# Side-chain substitutions in a nanobody designed against GspH

An isoleucine, flanked by a leucine and a cysteine, stood out in a site built largely from polar and charged loop residues. The site belonged to the type II transport protein GspH of Acinetobacter stercoris, and the binder was a 117-residue nanobody.

Target sequence, possibly one domain of the protein: MYRQEMNKIYQTIKHDIVFAKINALSQHQNIIICPSENFLICENNYWHKGMLIFVDKNMNKERDSTEKILLSSKTNLKYGTLIWKGFGNDQVLRFRSDNGLPLDSNGTFHYSAKDPDYSLNIYVSRMAQTRFEKTGK

Starting nanobody: QVQLAESGGGLVQPGGSLRLSCSASGGISKLKALGWYRQAPGKQRELVASILASDETKTNYADSVKGRFTISRDNVEKRVYLEMNNLKPEDTAVYYCNAKRSMRKYWGQGTQVTVSS

Here is the predicted structure of the unmutated complex.
Amino acid sequence: MYRQEMNKIYQTIKHDIVFAKINALSQHQNIIICPSENFLICENNYWHKGMLIFVDKNMNKERDSTEKILLSSKTNLKYGTLIWKGFGNDQVLRFRSDNGLPLDSNGTFHYSAKDPDYSLNIYVSRMAQTRFEKTGK
Amino acid sequence: QVQLAESGGGLVQPGGSLRLSCSASGGISKLKALGWYRQAPGKQRELVASILASDETKTNYADSVKGRFTISRDNVEKRVYLEMNNLKPEDTAVYYCNAKRSMRKYWGQGTQVTVSS
Repeated sequence: MYRQEMNKIYQTIKHDIVFAKINALSQHQNIIICPSENFLICENNYWHKGMLIFVDKNMNKERDSTEKILLSSKTNLKYGTLIWKGFGNDQVLRFRSDNGLPLDSNGTFHYSAKDPDYSLNIYVSRMAQTRFEKTGK
Repeated sequence: QVQLAESGGGLVQPGGSLRLSCSASGGISKLKALGWYRQAPGKQRELVASILASDETKTNYADSVKGRFTISRDNVEKRVYLEMNNLKPEDTAVYYCNAKRSMRKYWGQGTQVTVSS
């Protein structure tokens, strides 16, 4: 249960990073990943519920009704919490339309399980590469 | 500041219907989304339904209520509704109206819904 959720959250984040990069390039549009529970707007501190991936046409890092949702990725974590530590106070990753890269959105997802033996840091590079590190035993 | 007030809760038999209403007042022009959450005794508060402030056709529902519950809103009356049909004992909870801006979330006081024989 704990190990399955730990492995699944890494694979989900890896998939969503690749998905955003590919779509930023192929559609030539800025792509946002943000947390969401309601899957209609970005909702800070809800990474443990889900992620919303959408086209950001007006560069405001917010989803409005005219911006297309590309993917709603349910995380719905049962055994832990997930927080994003990047630049600034916002909780978004932006993938640039010109190169598909999160050049100003690199950082770390911290998955903190109720059993700390199953906690991860998930690093997201400026080149949209992911790797993880277990922070428990 | 946005203020929310729920009404329409009560006791209903299984299979019955109920309509919750939420009035919103204050600085409501900047709201992004509105919704209904519920909290049963001993459980965490969970999303029931949400609706986009700028486009009432954009809604989302918890899997447990899809096909039974309908969220809607009335911009003239500044109200959000939850039509609950085919109610089950598992729907027993305190229901909270919720409104969201970019950085701020607002909650009502809650209204009790009890589904029991």

All structures and changes in binding described here were computed, and none was measured. Residues were numbered sequentially along each chain, without an antibody numbering scheme.

At the start, the nanobody's K100 in CDR3 lay against that isoleucine, target I41, and formed a salt bridge with target E43. Binder K32 paired with target E62, and the framework met target E37, N38, L40 and K74. Each step altered the best design so far, called the reference.

## Step 1: L52->F

Binder L52, in CDR2, rested against target S65. With L52->F, the predicted interaction lost strength against the reference. No reliable bound arrangement emerged, so the contacts could not explain why this CDR2 accepted the ring poorly.

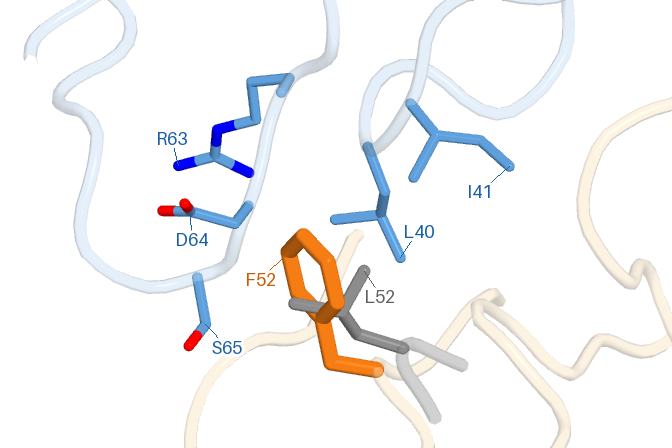
L52->F near target L40, I41 and R63 to S65, with the old side chain gray, the new one orange and target residues blue. Here and below, any dashes link polar atoms that lie close in one sampled model; the text counts only contacts that most of the models share.

## Step 2: D55->P

Binder D55, also in CDR2, lay against target S65. Under D55->P, predicted affinity went down. The variant could not be placed confidently on the target. Proline removes a charge and restricts the backbone, and either might have mattered.

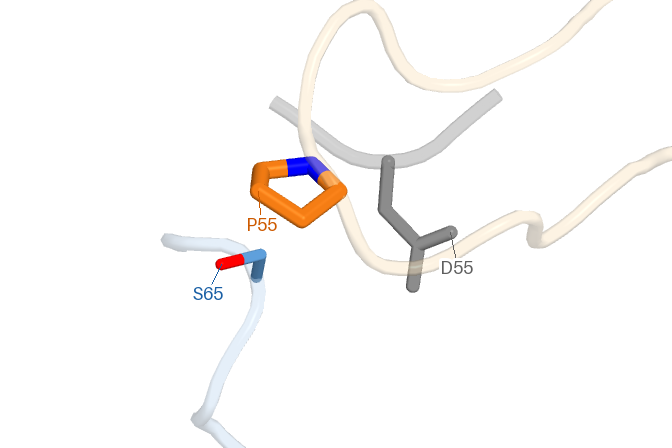
D55->P beside target S65.

## Step 3: D55->K

Here the same aspartate beside target S65 gave way to a long, positive side chain. Engineered into the reference, D55->K loosened predicted binding. The binding geometry was again uncertain, though this result and the proline one were consistent with a preference for a short acid.

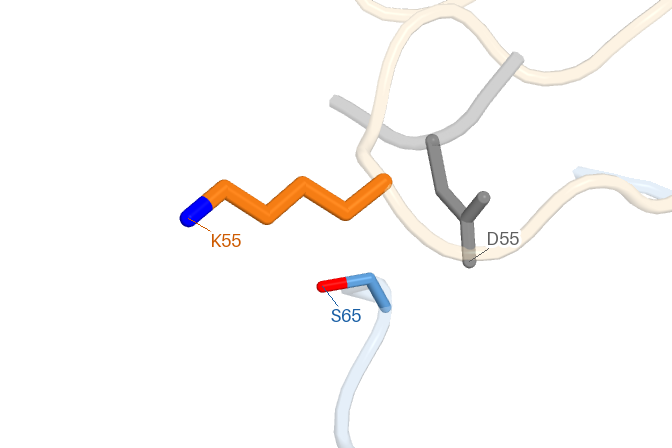
D55->K beside target S65.

## Step 4: L52->A

L52->A trimmed the leucine that touched target S65 to a methyl group. The mutant was expected to bind far less avidly than the reference. No dependable model of the complex resulted, but a reasonable inference was that the position needed some bulk, for contact or to support CDR2.

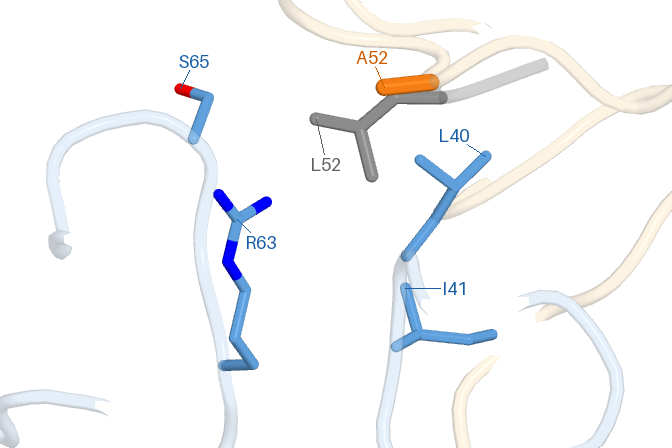
L52->A with target L40, I41, R63 and S65.

## Step 5: M103->L

Binder M103, in CDR3, only grazed target N44. The modelled interaction of the M103->L variant kept about the strength of the reference, which stayed in place. Leucine grazed N44 too, and one nonpolar side chain apparently offered this polar neighbor no more than the other.

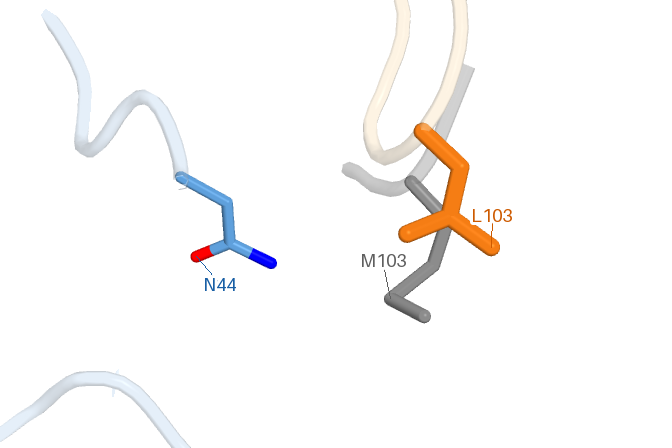
M103->L beside target N44.

## Step 6: M103->Q

The methionine that brushed target N44 was next replaced by an amide of similar length. Under M103->Q, predicted affinity went up, and the variant became the reference.

Q103 settled against N44 and hydrogen-bonded to the backbone of target C42 and N44. Its amide could donate and accept hydrogen bonds, which probably explained why it helped where leucine had not. Elsewhere, binder K66 came close to the like-charged target K74.

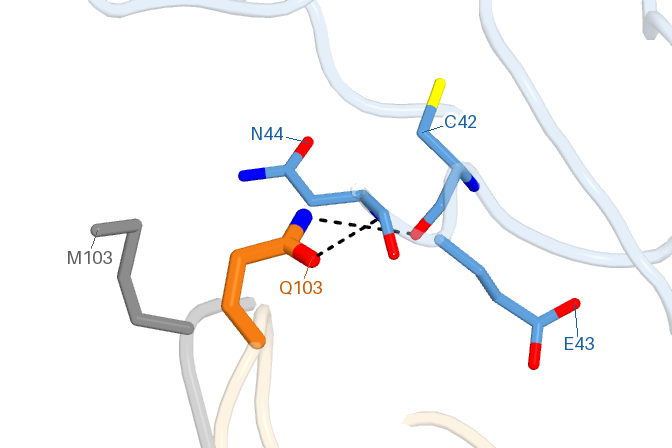
M103->Q with target C42, E43 and N44.

## Step 7: D55->E + K100->R

Binder D55 now touched target S65 only lightly, while K100 lay against target I41 and E43 and paired with the latter's charge. Together, D55->E + K100->R loosened predicted binding, and neither was kept.

R100 reproduced the lysine's contacts, but E55 found no steady partner. Binder L52 gained contact with target L40, binder L47 lost contact with target E37, and the K66 approach to target K74 disappeared. Even with both charges conserved, the longer side chains may have fitted less well, though neither could be blamed individually.

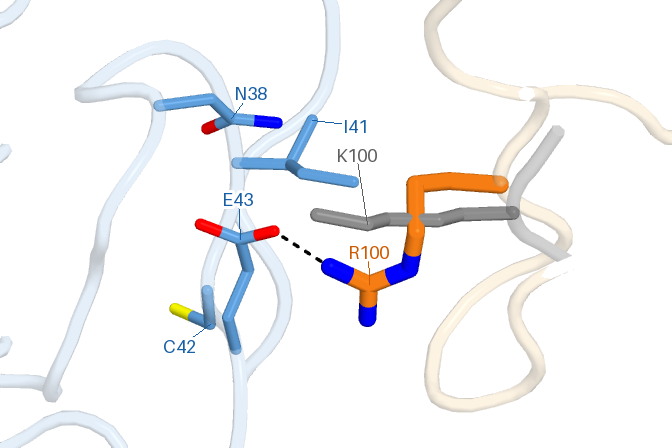
K100->R with target N38, I41, C42 and E43.

## Step 8: S54->E

Binder S54, in CDR2, made only slight contact with target S65. The S54->E mutant was expected to bind about as well as the reference and was not adopted. The glutamate merely skimmed target D64 and S65, apparently too little to matter.

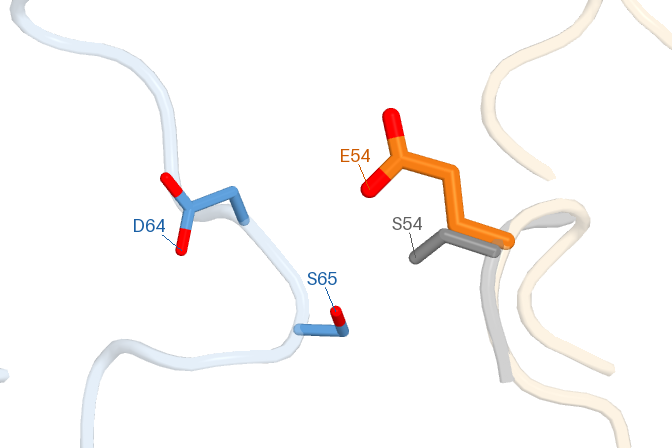
S54->E near target D64 and S65.

## Step 9: L52->F + K58->E

Binder L52 rested on target S65, and K58, also in CDR2, sat near the like-charged target R63. With L52->F + K58->E, the computed interaction kept roughly its strength, so the reference stood.

F52 spread across target L40, I41 and R63 to S65. E58 touched L40 and formed a salt bridge with R63, and binder E56 reached S65. However, binder Y37 lost its hydrogen bond to target E37, and L47 lost contact with that residue. Gains in CDR2 may have been offset in the framework, although the K66 approach to target K74 also vanished.

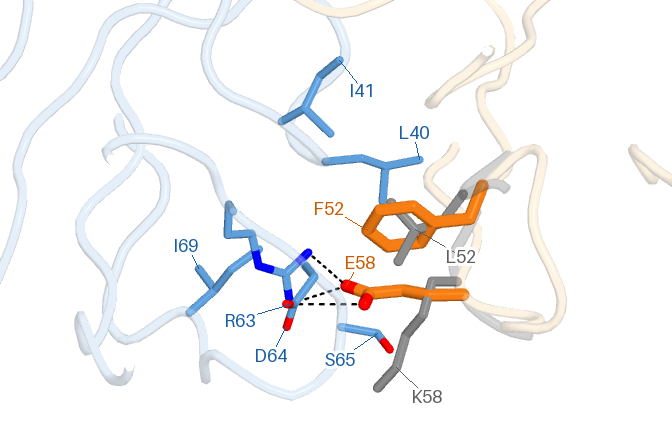
L52->F + K58->E with target L40, I41, R63 to S65 and I69.

## Step 10: I51->L + D55->Y

In CDR2, I51 brushed target L40 and D55 brushed target S65. Under I51->L + D55->Y, predicted affinity fell steeply. No trustworthy complex was obtained, and the two effects could not be separated. Still, every variant that replaced D55 had fared worse, hinting at a role in loop shape beyond its modest contact.

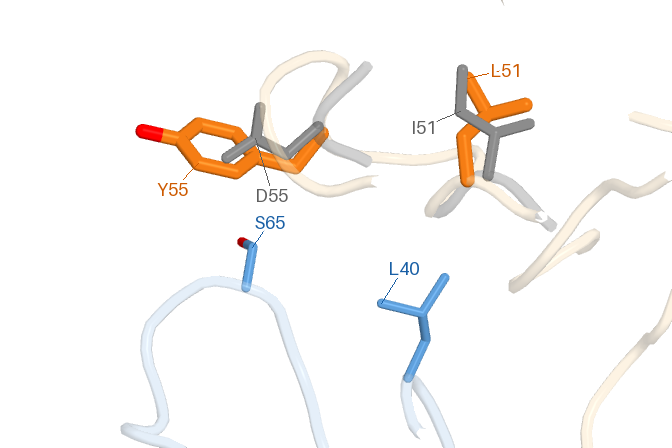
I51->L + D55->Y with target L40 and S65.

## Step 11: S54->E + K58->E

Binder S54 still skimmed target S65, and K58 still faced target R63. Introduced together, S54->E + K58->E tightened predicted binding, and both passed into the new reference.

E58 turned a likely repulsion into a salt bridge with R63. E54 lay against target D64 and S65 and hydrogen-bonded to the serine's side chain and backbone, despite the nearby negative charge of D64. Since S54->E alone had changed little, the charge reversal probably contributed. Yet K58->E had brought no net gain alongside F52 and was never tested alone, so the benefit may have needed both glutamates.

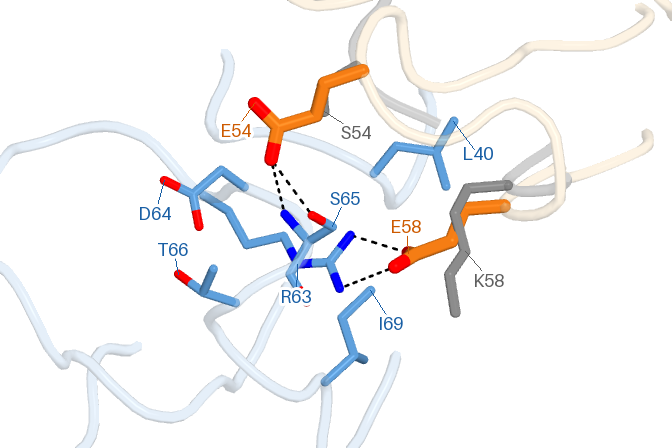
S54->E + K58->E with target L40, R63 to T66 and I69.

## Step 12: S50->D + T59->L

In CDR2, S50 hydrogen-bonded to the backbone of target N38, and T59 lightly touched target L40. The S50->D + T59->L mutant was expected to bind far less avidly than the reference. Its placement on the target was unresolved. Aspartate could have disrupted the serine's hydrogen bond and put a charge in a tight space, but the leucine might also have been responsible.

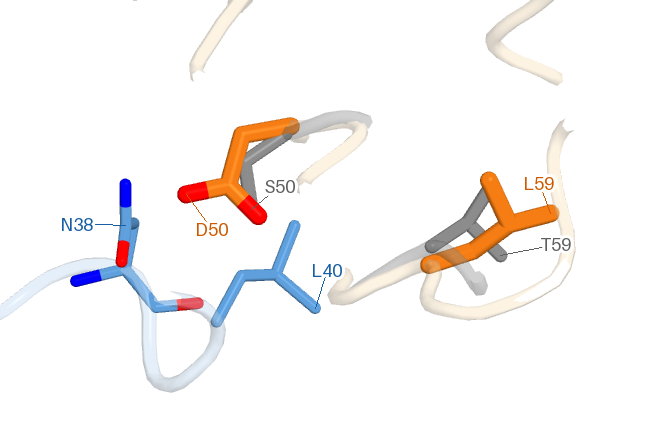
S50->D + T59->L laid onto the earlier design's pose, with target N38 and L40.

## Step 13: L52->Y

The leucine against target S65 was exchanged for a ring bearing a hydroxyl. The predicted interaction of the L52->Y variant about matched the reference, and leucine stayed.

Y52 covered target L40, I41 and R63 to S65, and hydrogen-bonded to the backbone of D64 and S65. Meanwhile, binder K32 lost its salt bridge with target E62, and Y37 lost its hold on target E37. The local gains seemed to be paid for elsewhere.

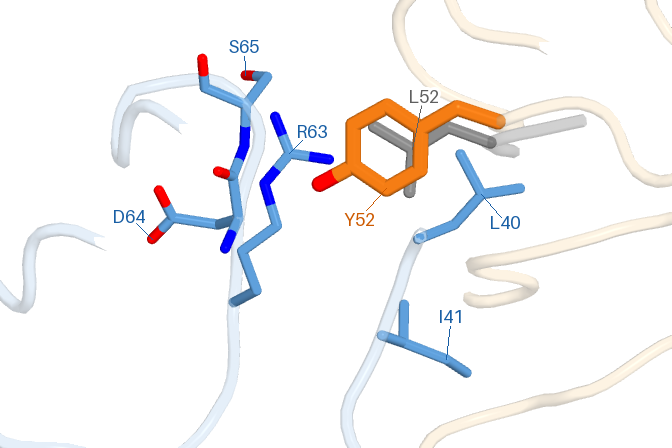
L52->Y with target L40, I41 and R63 to S65.

## Step 14: K100->Y

Binder K100 lay along target I41 and E43 and formed a salt bridge with E43. Under K100->Y, predicted affinity rose, and this variant became the reference.

Y100 gave up the salt bridge but still rested on both residues, and its ring plausibly covered the nonpolar I41 better than lysine or arginine could. Rearrangements may also have helped: binder S50 met target L40, Q103 added a hydrogen bond to target N44, and K105 paired with target E37. Against this, binder Y37 and K105 lost hydrogen bonds to target E37 and Y46 respectively, and E54 no longer pressed against target S65.

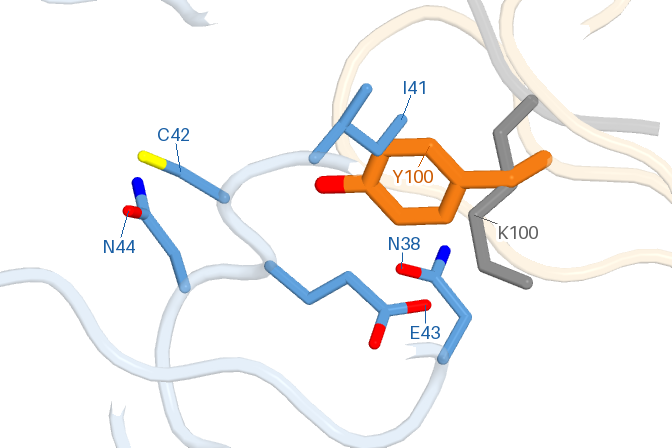
K100->Y with target N38 and I41 to N44.

## Step 15: L52->F

Phenylalanine again replaced the leucine touching target S65, now alongside E54, E58, Y100 and Q103. In this reference, L52->F left predicted binding about the same and was not kept.

F52 contacted target L40, I41, D64 and S65, and E58 reached L40. Binder R45 paired with target E37 but also approached the like-charged target K49. The contacts did not fully explain the lack of gain. The same substitution had cost predicted affinity in the starting design, so its effect evidently depended on the surrounding sequence.

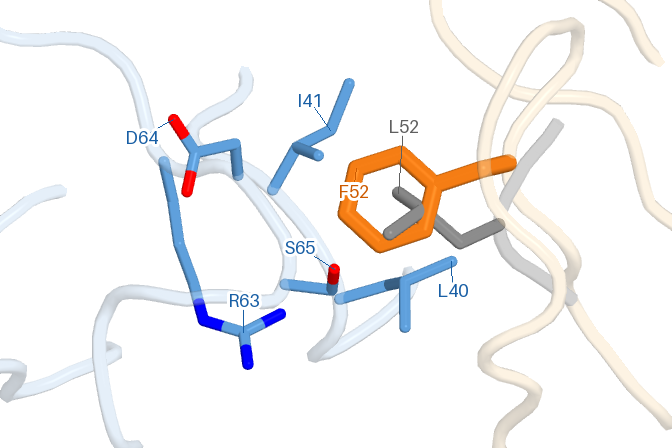
L52->F with target L40, I41 and R63 to S65.

## The resulting design

The best design came from step 14 and carried S54->E + K58->E + K100->Y + M103->Q. Its predicted binding was far better than that of the starting nanobody, with moderate confidence in the modelled interface.

Final nanobody: QVQLAESGGGLVQPGGSLRLSCSASGGISKLKALGWYRQAPGKQRELVASILAEDETETNYADSVKGRFTISRDNVEKRVYLEMNNLKPEDTAVYYCNAYRSQRKYWGQGTQVTVSS

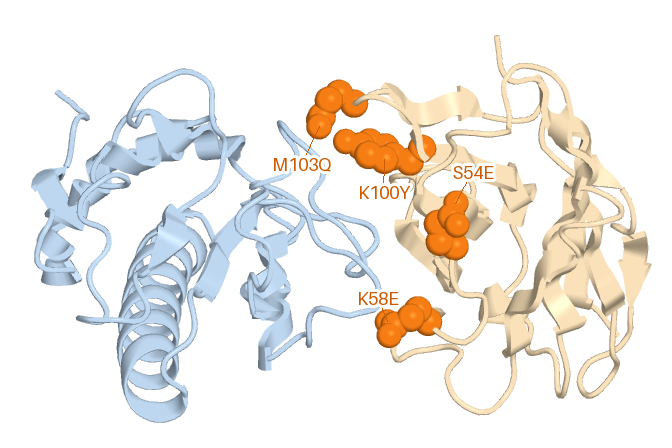
The whole final complex, with the target pale blue, the binder pale orange and side chains that differ from the start as orange spheres.

## What the predictions favored against GspH

In CDR3, the predictions favored an aromatic ring at binder position 100, over target I41 and E43, and a hydrogen-bonding amide at 103, beside target N44. In CDR2, they favored glutamate at 58, opposite target R63, when accompanied by glutamate at 54, whose own contacts did not persist.

Other salt bridges in the final model joined binder K32 to target E62, D63 to target K74, and K105 to target E37 and E43. The small polar side chains of binder S50 and N60 bonded to the backbone of target N38 and lay against target L40. Of these positions only 50 was varied, and never alone.

The predictions argued against shrinking L52 to alanine, replacing D55, or introducing S50->D + T59->L. Leucine was sufficient at position 52, where aromatic rings could reach more of the target but never improved predicted binding.